Target, the Mycolicibacterium immunity factor for TNT: MNPLSPYRELMSWANRAGYSVTPTDQTNATVFWSDPGGEIRYYCRNEYGQRVSLTRVTREGPEELVLIAATNEVLQRYLIGRFGNVIRDELGLDVLRAPWTVDQVAEGYAVTDMGDDGCRALLRDGSVVAKAPEATLSLLTLVPLSHYMRLSIADLMDSFLDPHGAPLLENGHYA

Starting antibody Fv: VH: EVQLVESGGGLVQPGGSLRLSCAASGFAFSSSAMSWVRQAPGKGPEWVANITPLGRTTHYVDSVKGRFTISRDNAKNSLYLQMNSLRAEDTAVYYCARTTVDYGPMDYWGQGTLVTVSS VL: DIQMTQSPSSLSASVGDRVTVTCRASEFIDKYLNWYQQKPGKAPKVLIYATIVLQSGVPSRFSGSGSGTDFTLTISSLQPEDFATYYCQQSLKKPWTFGQGTKLEIK

In silico complex, binder last:
Amino acid sequence: MNPLSPYRELMSWANRAGYSVTPTDQTNATVFWSDPGGEIRYYCRNEYGQRVSLTRVTREGPEELVLIAATNEVLQRYLIGRFGNVIRDELGLDVLRAPWTVDQVAEGYAVTDMGDDGCRALLRDGSVVAKAPEATLSLLTLVPLSHYMRLSIADLMDSFLDPHGAPLLENGHYA
Amino acid sequence: EVQLVESGGGLVQPGGSLRLSCAASGFAFSSSAMSWVRQAPGKGPEWVANITPLGRTTHYVDSVKGRFTISRDNAKNSLYLQMNSLRAEDTAVYYCARTTVDYGPMDYWGQGTLVTVSS
Amino acid sequence: DIQMTQSPSSLSASVGDRVTVTCRASEFIDKYLNWYQQKPGKAPKVLIYATIVLQSGVPSRFSGSGSGTDFTLTISSLQPEDFATYYCQQSLKKPWTFGQGTKLEIK
């Protein structure tokens, strides 16, 4: 059995994005999945220590790594952003812009070059916060995440519901 | 494998109507946003309409608002475009396309169906 | 609406050449710029999304760069199968809009 309790706020958020949540599957993963008969599944699993992994399966594809997060709270922030733009689209709001270059990473954070493990790392004060695969795609994952880390879960969710993205964005720009 | 197959195109007089269909298979249709994109002869593509995965929100290019209606039937894995009050400038190949929400690329396109609006 | 202007409108090049196509947005679109390839009689095919990310299965000779309003598609060493028309498309604001295209012809 997965010892992690379901994340109530995140479960509701995922439901708004059209995803159902299985709190604990046969592999002790929390699973976010599209619609019955839908083909997108995200698997969240406890790893060594407090680390959590997120993988994705699409209908006929292999299970692929999306993110390794140092803590559950890091992963929650990633998923809020991931589902947040789906929610915005369903509400008829414009896409909430995300930063994406190394020089746009949030103050106090850094993104590494590609490591031997095929991942970049997001660092806070030298400590690994998250890792993501792929040379260019990892920037689109980690740079926005560095900004999400600066907000509470509630403020981050509010940002995705605000037409202008406040408080994550200020006048269309990251603070 | 992903397949998107459009149908329902043809020759129609100005002011007429057509209903385009797109049959989807090989992917999570009910979890994907979908678009119609048209391309007039010798011209670049023009995005026409988009519908969210659950069908709750639609968007249109201004030139078709009030005349075209995008819809989906997730139980049948089908996307539709009802086109009314057709004009000569609507003449184009119409593609259905799967879209992603985050960055908006249309990463799978059908073969297209030709709509000709001519007297 | 955001207008997308491509240049050049057509281009002739030889196999092995480095080819550059540009795209300018009429207003700021950040990184929300996608590139498509279209061969005669076929639907467009996405090459690059989010300015820089290569779509799966696309050869590494294709790359994208730019930000804000000015964007570039580069083919580092042109191959015979790259004969096509190339389109940019912004996806920040609906209506999503395409450029008018750049036709690449092989000498």

The site includes acidic Asp89 and Glu90, a loop bearing Arg97 and Trp100, nearby Leu140, and a patch around Ile40. Binder residues are marked HC (heavy chain) or LC (light chain), unmarked residues are the target's, and numbering is sequential along each chain. All structures and binding outcomes here are computer predictions, not measurements.

## Step 1: HC 52 and 57

After HC Thr52 to Ser and HC Thr57 to Ala, does the antibody bind more or less avidly?

Prediction: Far more avidly, and both mutations are kept. HC Ser52 preserves the hydrogen bond to Glu90. HC Ala57 gives up one to that residue's backbone, but HC Arg56 now bonds to Glu90 and HC His59 to Gly92. Smaller side chains may let the loop settle closer.

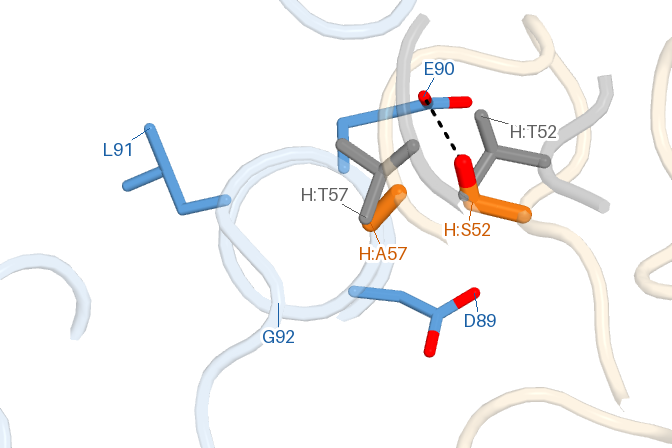
HC Thr52 to Ser and HC Thr57 to Ala near Asp89 and Glu90, with old side chains gray, new ones orange and target residues blue. Each close-up shows one of several predicted models, with close polar atoms joined by dashes; a bond that most other predictions lack is treated as absent in the text.

## Step 2: HC 54 and 57

Do HC Leu54 to Phe and HC Ala57 to Lys leave the antibody binding better or worse than the best design so far?

Prediction: Far worse, so neither stays. Both original residues lie against Glu90. The mutant cannot be placed reliably, so contacts offer no explanation.

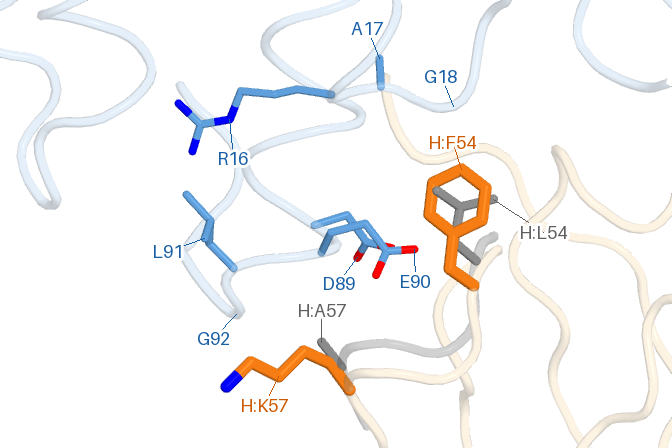
HC Leu54 to Phe and HC Ala57 to Lys, with Gly18 and Glu90.

## Step 3: HC 28 and 31

Do HC Ala28 to Asn and HC Ser31 to Trp help, hurt or make no difference?

Prediction: They hurt badly and are dropped. Both of the small original residues rest on Ile40. Larger ones may not fit, though there is no dependable structure to confirm this.

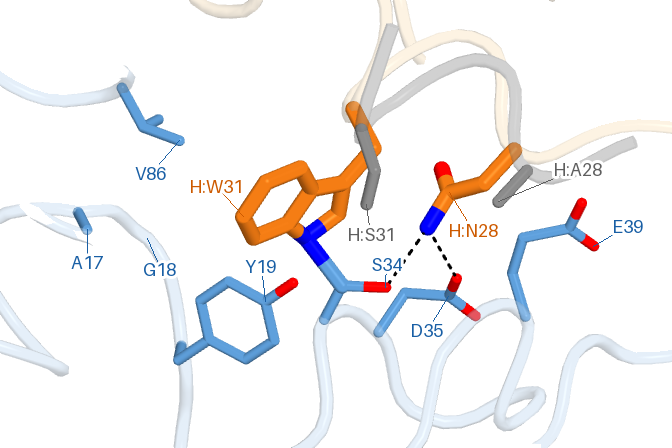
HC Ala28 to Asn and HC Ser31 to Trp, with Ser34, Asp35 and Glu39.

## Step 4: HC 56 and LC 28

Do HC Arg56 to Tyr and LC Phe28 to Gln compromise recognition?

Prediction: No, recognition looks about the same, and neither is adopted. HC 56 bonds to Glu90 through its backbone, which tyrosine can also do, while LC 28 only grazes Arg97 either way.

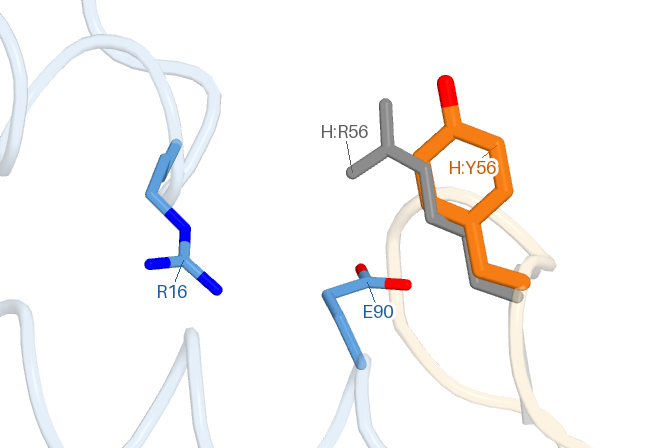
HC Arg56 to Tyr, with Arg16 and Glu90.

## Step 5: HC 28 and 54, LC 31 and 94

After HC Ala28 to Pro, HC Leu54 to Phe, LC Lys31 to Gly and LC Lys94 to Arg, is binding more or less avid?

Prediction: More avid, and all four carry forward. HC Pro28 extends from Ile40 to Glu39, Thr58 and Arg59, and HC Phe54 adds Ala17. The broad guanidinium of LC Arg94 forms salt bridges with Asp89 and Asp94, where lysine reaches only Asp89. Together these gains may outweigh the Ala98 hydrogen bond and the packing lost with LC Gly31.

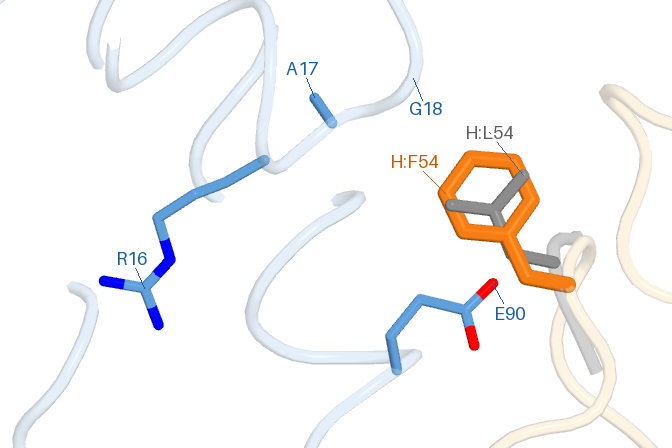
HC Leu54 to Phe, with Ala17, Gly18 and Glu90.

## Step 6: HC 27, 30 and 57, LC 50

Does the antibody bind better or worse with HC Phe27 to Met, HC Ser30 to Leu, HC Ala57 to Val and LC Ala50 to Gly?

Prediction: Much worse, and the set is discarded. HC Leu30 loses the hydrogen bond to Asp35, and LC Gly50 lacks the methyl that meets Trp100 and Leu140. HC Val57 touches more of the target, but its branching may displace the loop.

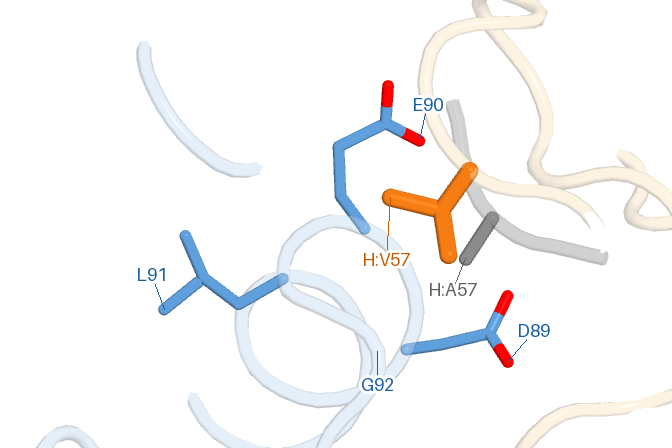
HC Ala57 to Val, with Glu90, Leu91 and Gly92.

## Step 7: HC 31, LC 28, 49 and 92

How do HC Ser31 to Gly, LC Phe28 to Trp, LC Tyr49 to Gly and LC Leu92 to Pro rate: helpful, harmful or neutral?

Prediction: Very harmful, so none stays. LC Trp28 and LC Pro92 both engage Arg97, but the glycines give up faint contacts and HC Arg56 loses its Glu90 bond. Glycine and proline may disturb the loops' shapes.

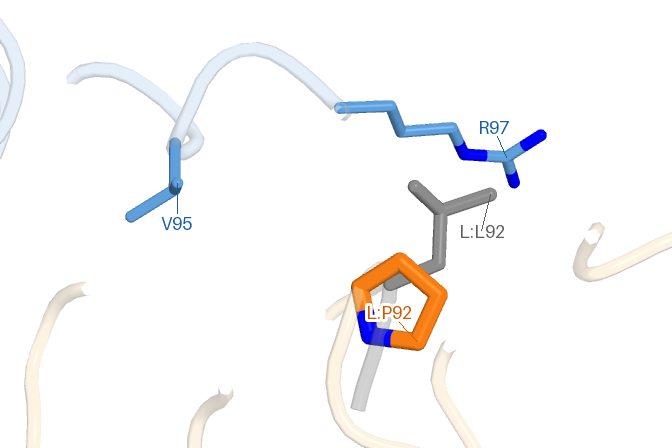
LC Leu92 to Pro, with Val95 and Arg97.

## Step 8: HC 105 and LC 52

Is recognition compromised by HC Pro105 to Tyr and LC Ile52 to Tyr?

Prediction: No, it improves, and both are kept. Where isoleucine only brushes Thr136 and Leu139, LC Tyr52 lies against both and against Trp100, whose backbone it hydrogen-bonds. HC 105 makes no lasting contact before or after, though it could contribute indirectly.

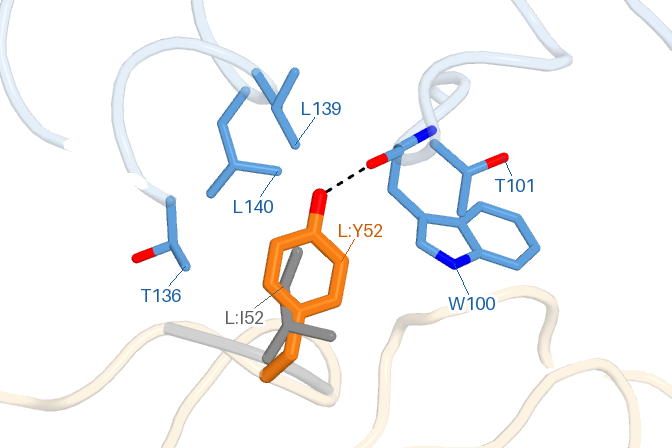
LC Ile52 to Tyr, with Trp100, Thr136 and Leu139.

## Step 9: HC 28 and 55, LC 30 and 52

After HC Pro28 to Ala, HC Gly55 to Glu, LC Asp30 to Tyr and LC Tyr52 to Trp, is binding more or less avid?

Prediction: Far less avid, and all are dropped. HC Ala28 retains only Glu39, and LC Tyr30 forfeits the Arg97 salt bridge. LC Trp52 packs widely but loses the Trp100 bond. HC Glu55 gains a backbone bond to Glu90, yet brings like charges together.

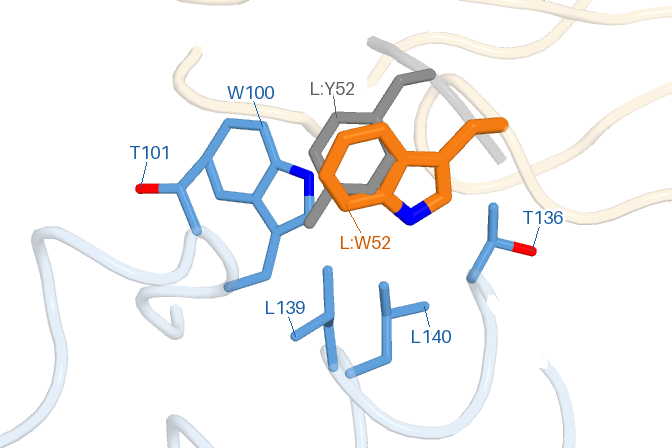
LC Tyr52 to Trp, with Trp100, Thr101 and Leu139.

## Step 10: HC 26 and 53

With HC Gly26 to Gln and HC Pro53 to Asn, does the antibody hold the target better or worse than the best design so far?

Prediction: Neither; binding looks about equal, and the mutations are not kept. HC 26 still just skims Arg59. HC Asn53 adds a backbone bond to Glu90 without evident benefit.

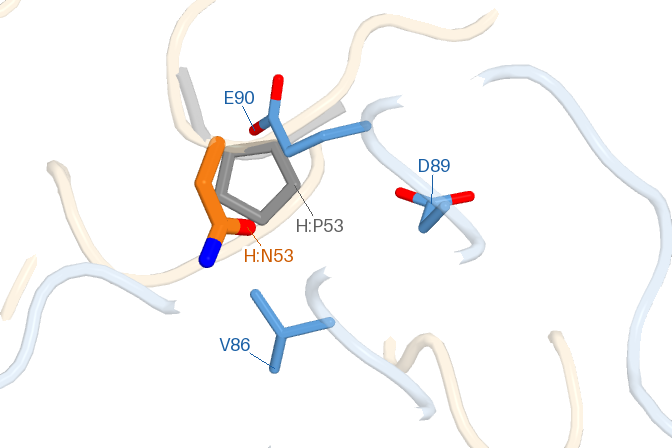
HC Pro53 to Asn, with Val86, Asp89 and Glu90.

## Step 11: HC 103, LC 32, 52 and 53

Do HC Tyr103 to Gln, LC Tyr32 to Trp, LC Tyr52 to Leu and LC Val53 to Leu help, hurt or change nothing?

Prediction: They hurt greatly and are left behind. HC Gln103 lets go of Leu140, while LC Trp32 and LC Leu52 lose hydrogen bonds to the backbone of Leu96, Ala98 and Trp100. LC Leu53 keeps valine's contacts, so the missing tyrosines are the likelier cause.

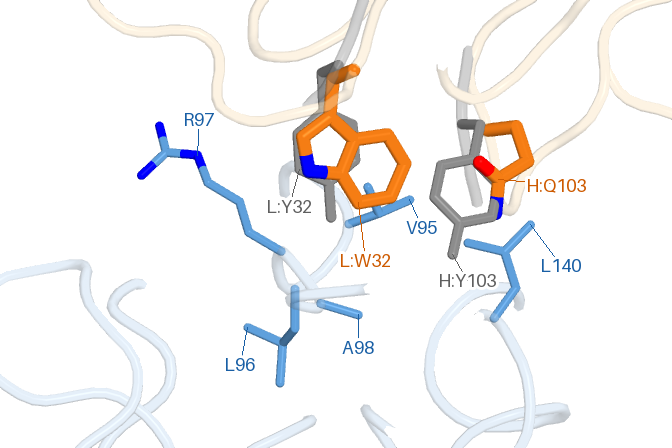
LC Tyr32 to Trp and HC Tyr103 to Gln, with Arg97, Ala98 and Leu140.

## Step 12: HC 54 and LC 94

Do HC Phe54 to Arg and LC Arg94 to Ser compromise recognition?

Prediction: Yes, severely, and neither is kept. No trustworthy structure emerges, but serine cannot form the salt bridges to Asp89 and Asp94, and arginine may suit Ala17 and Gly18 less than a ring does.

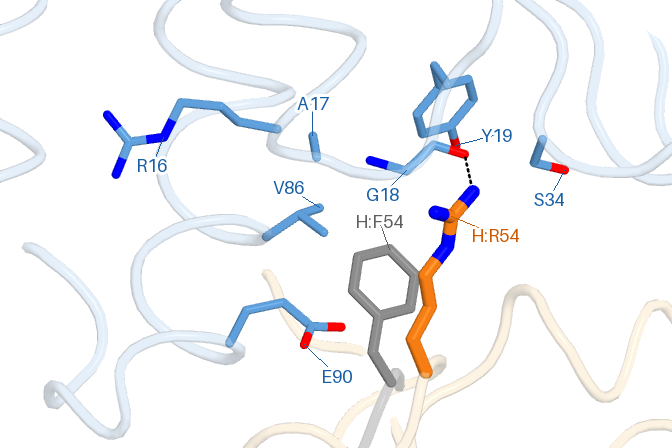
HC Phe54 to Arg, with Arg16, Ala17 and Gly18.

## Step 13: HC 101 and LC 50

After HC Val101 to Asp and LC Ala50 to Tyr, does the antibody bind more or less avidly?

Prediction: Much less avidly, so both are discarded. HC Asp101 gains a salt bridge to Arg82, and LC Tyr50 bonds to Ala98 and Trp100. However, valine's packing on Val86 and Asp89 disappears, and burying a carboxylate near Asp89 may be costly.

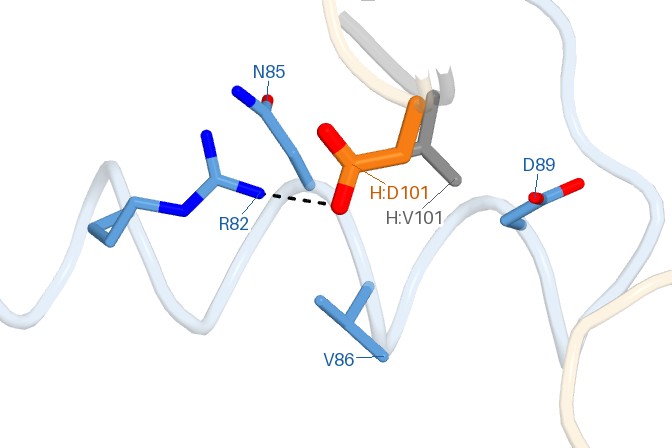
HC Val101 to Asp, with Arg82, Val86 and Asp89.

## Step 14: HC 28, 56 and 57, LC 52

Does the antibody bind better or worse after HC Pro28 to Phe, HC Arg56 to Lys, HC Ala57 to Val and LC Tyr52 to Ala?

Prediction: Far worse, and none is adopted. HC Val57 still meets Glu90, but HC Lys56 hardly does. HC Phe28 keeps only Glu39, and LC Ala52 no longer reaches Trp100, so several patches probably weaken together.

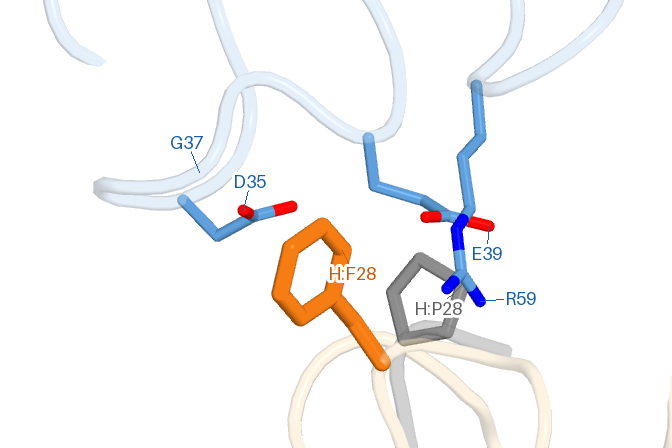
HC Pro28 to Phe near Glu39 and Arg59, with the old binder overlaid on the new pose.

## What the target favors

The best design overall combines steps 1, 5 and 8 and is predicted to bind far better than the start: VH: EVQLVESGGGLVQPGGSLRLSCAASGFPFSSSAMSWVRQAPGKGPEWVANISPFGRATHYVDSVKGRFTISRDNAKNSLYLQMNSLRAEDTAVYYCARTTVDYGYMDYWGQGTLVTVSS VL: DIQMTQSPSSLSASVGDRVTVTCRASEFIDGYLNWYQQKPGKAPKVLIYATYVLQSGVPSRFSGSGSGTDFTLTISSLQPEDFATYYCQQSLKRPWTFGQGTKLEIK

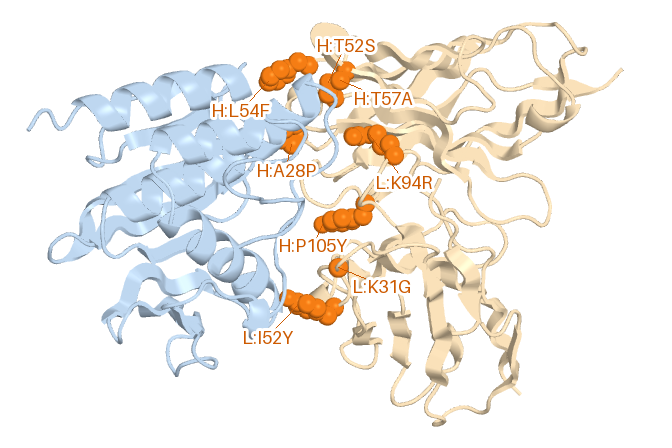
The final complex, with the target pale blue, the binder pale orange and side chains changed from the start as orange spheres.

Around Glu90, the predictions favor small HC Ser52 and HC Ala57, with aromatic HC Phe54 reaching Ala17 and Gly18. They favor nonpolar HC Val101 against Val86 and compact HC Pro28 by Ile40. Charges pair up: LC Arg94 with Asp89 and Asp94, LC Asp30 with Arg97, and HC Asp102 with Arg82. LC Tyr32 and LC Tyr52 combine ring packing with hydrogen bonds to the target's backbone, while HC Tyr103 covers Leu140.

The predictions argue against enlarging HC 57, charging HC 54 or HC 101, replacing those tyrosines, or removing the LC salt bridges. Because the mutations always come in groups, each single-position preference remains an inference.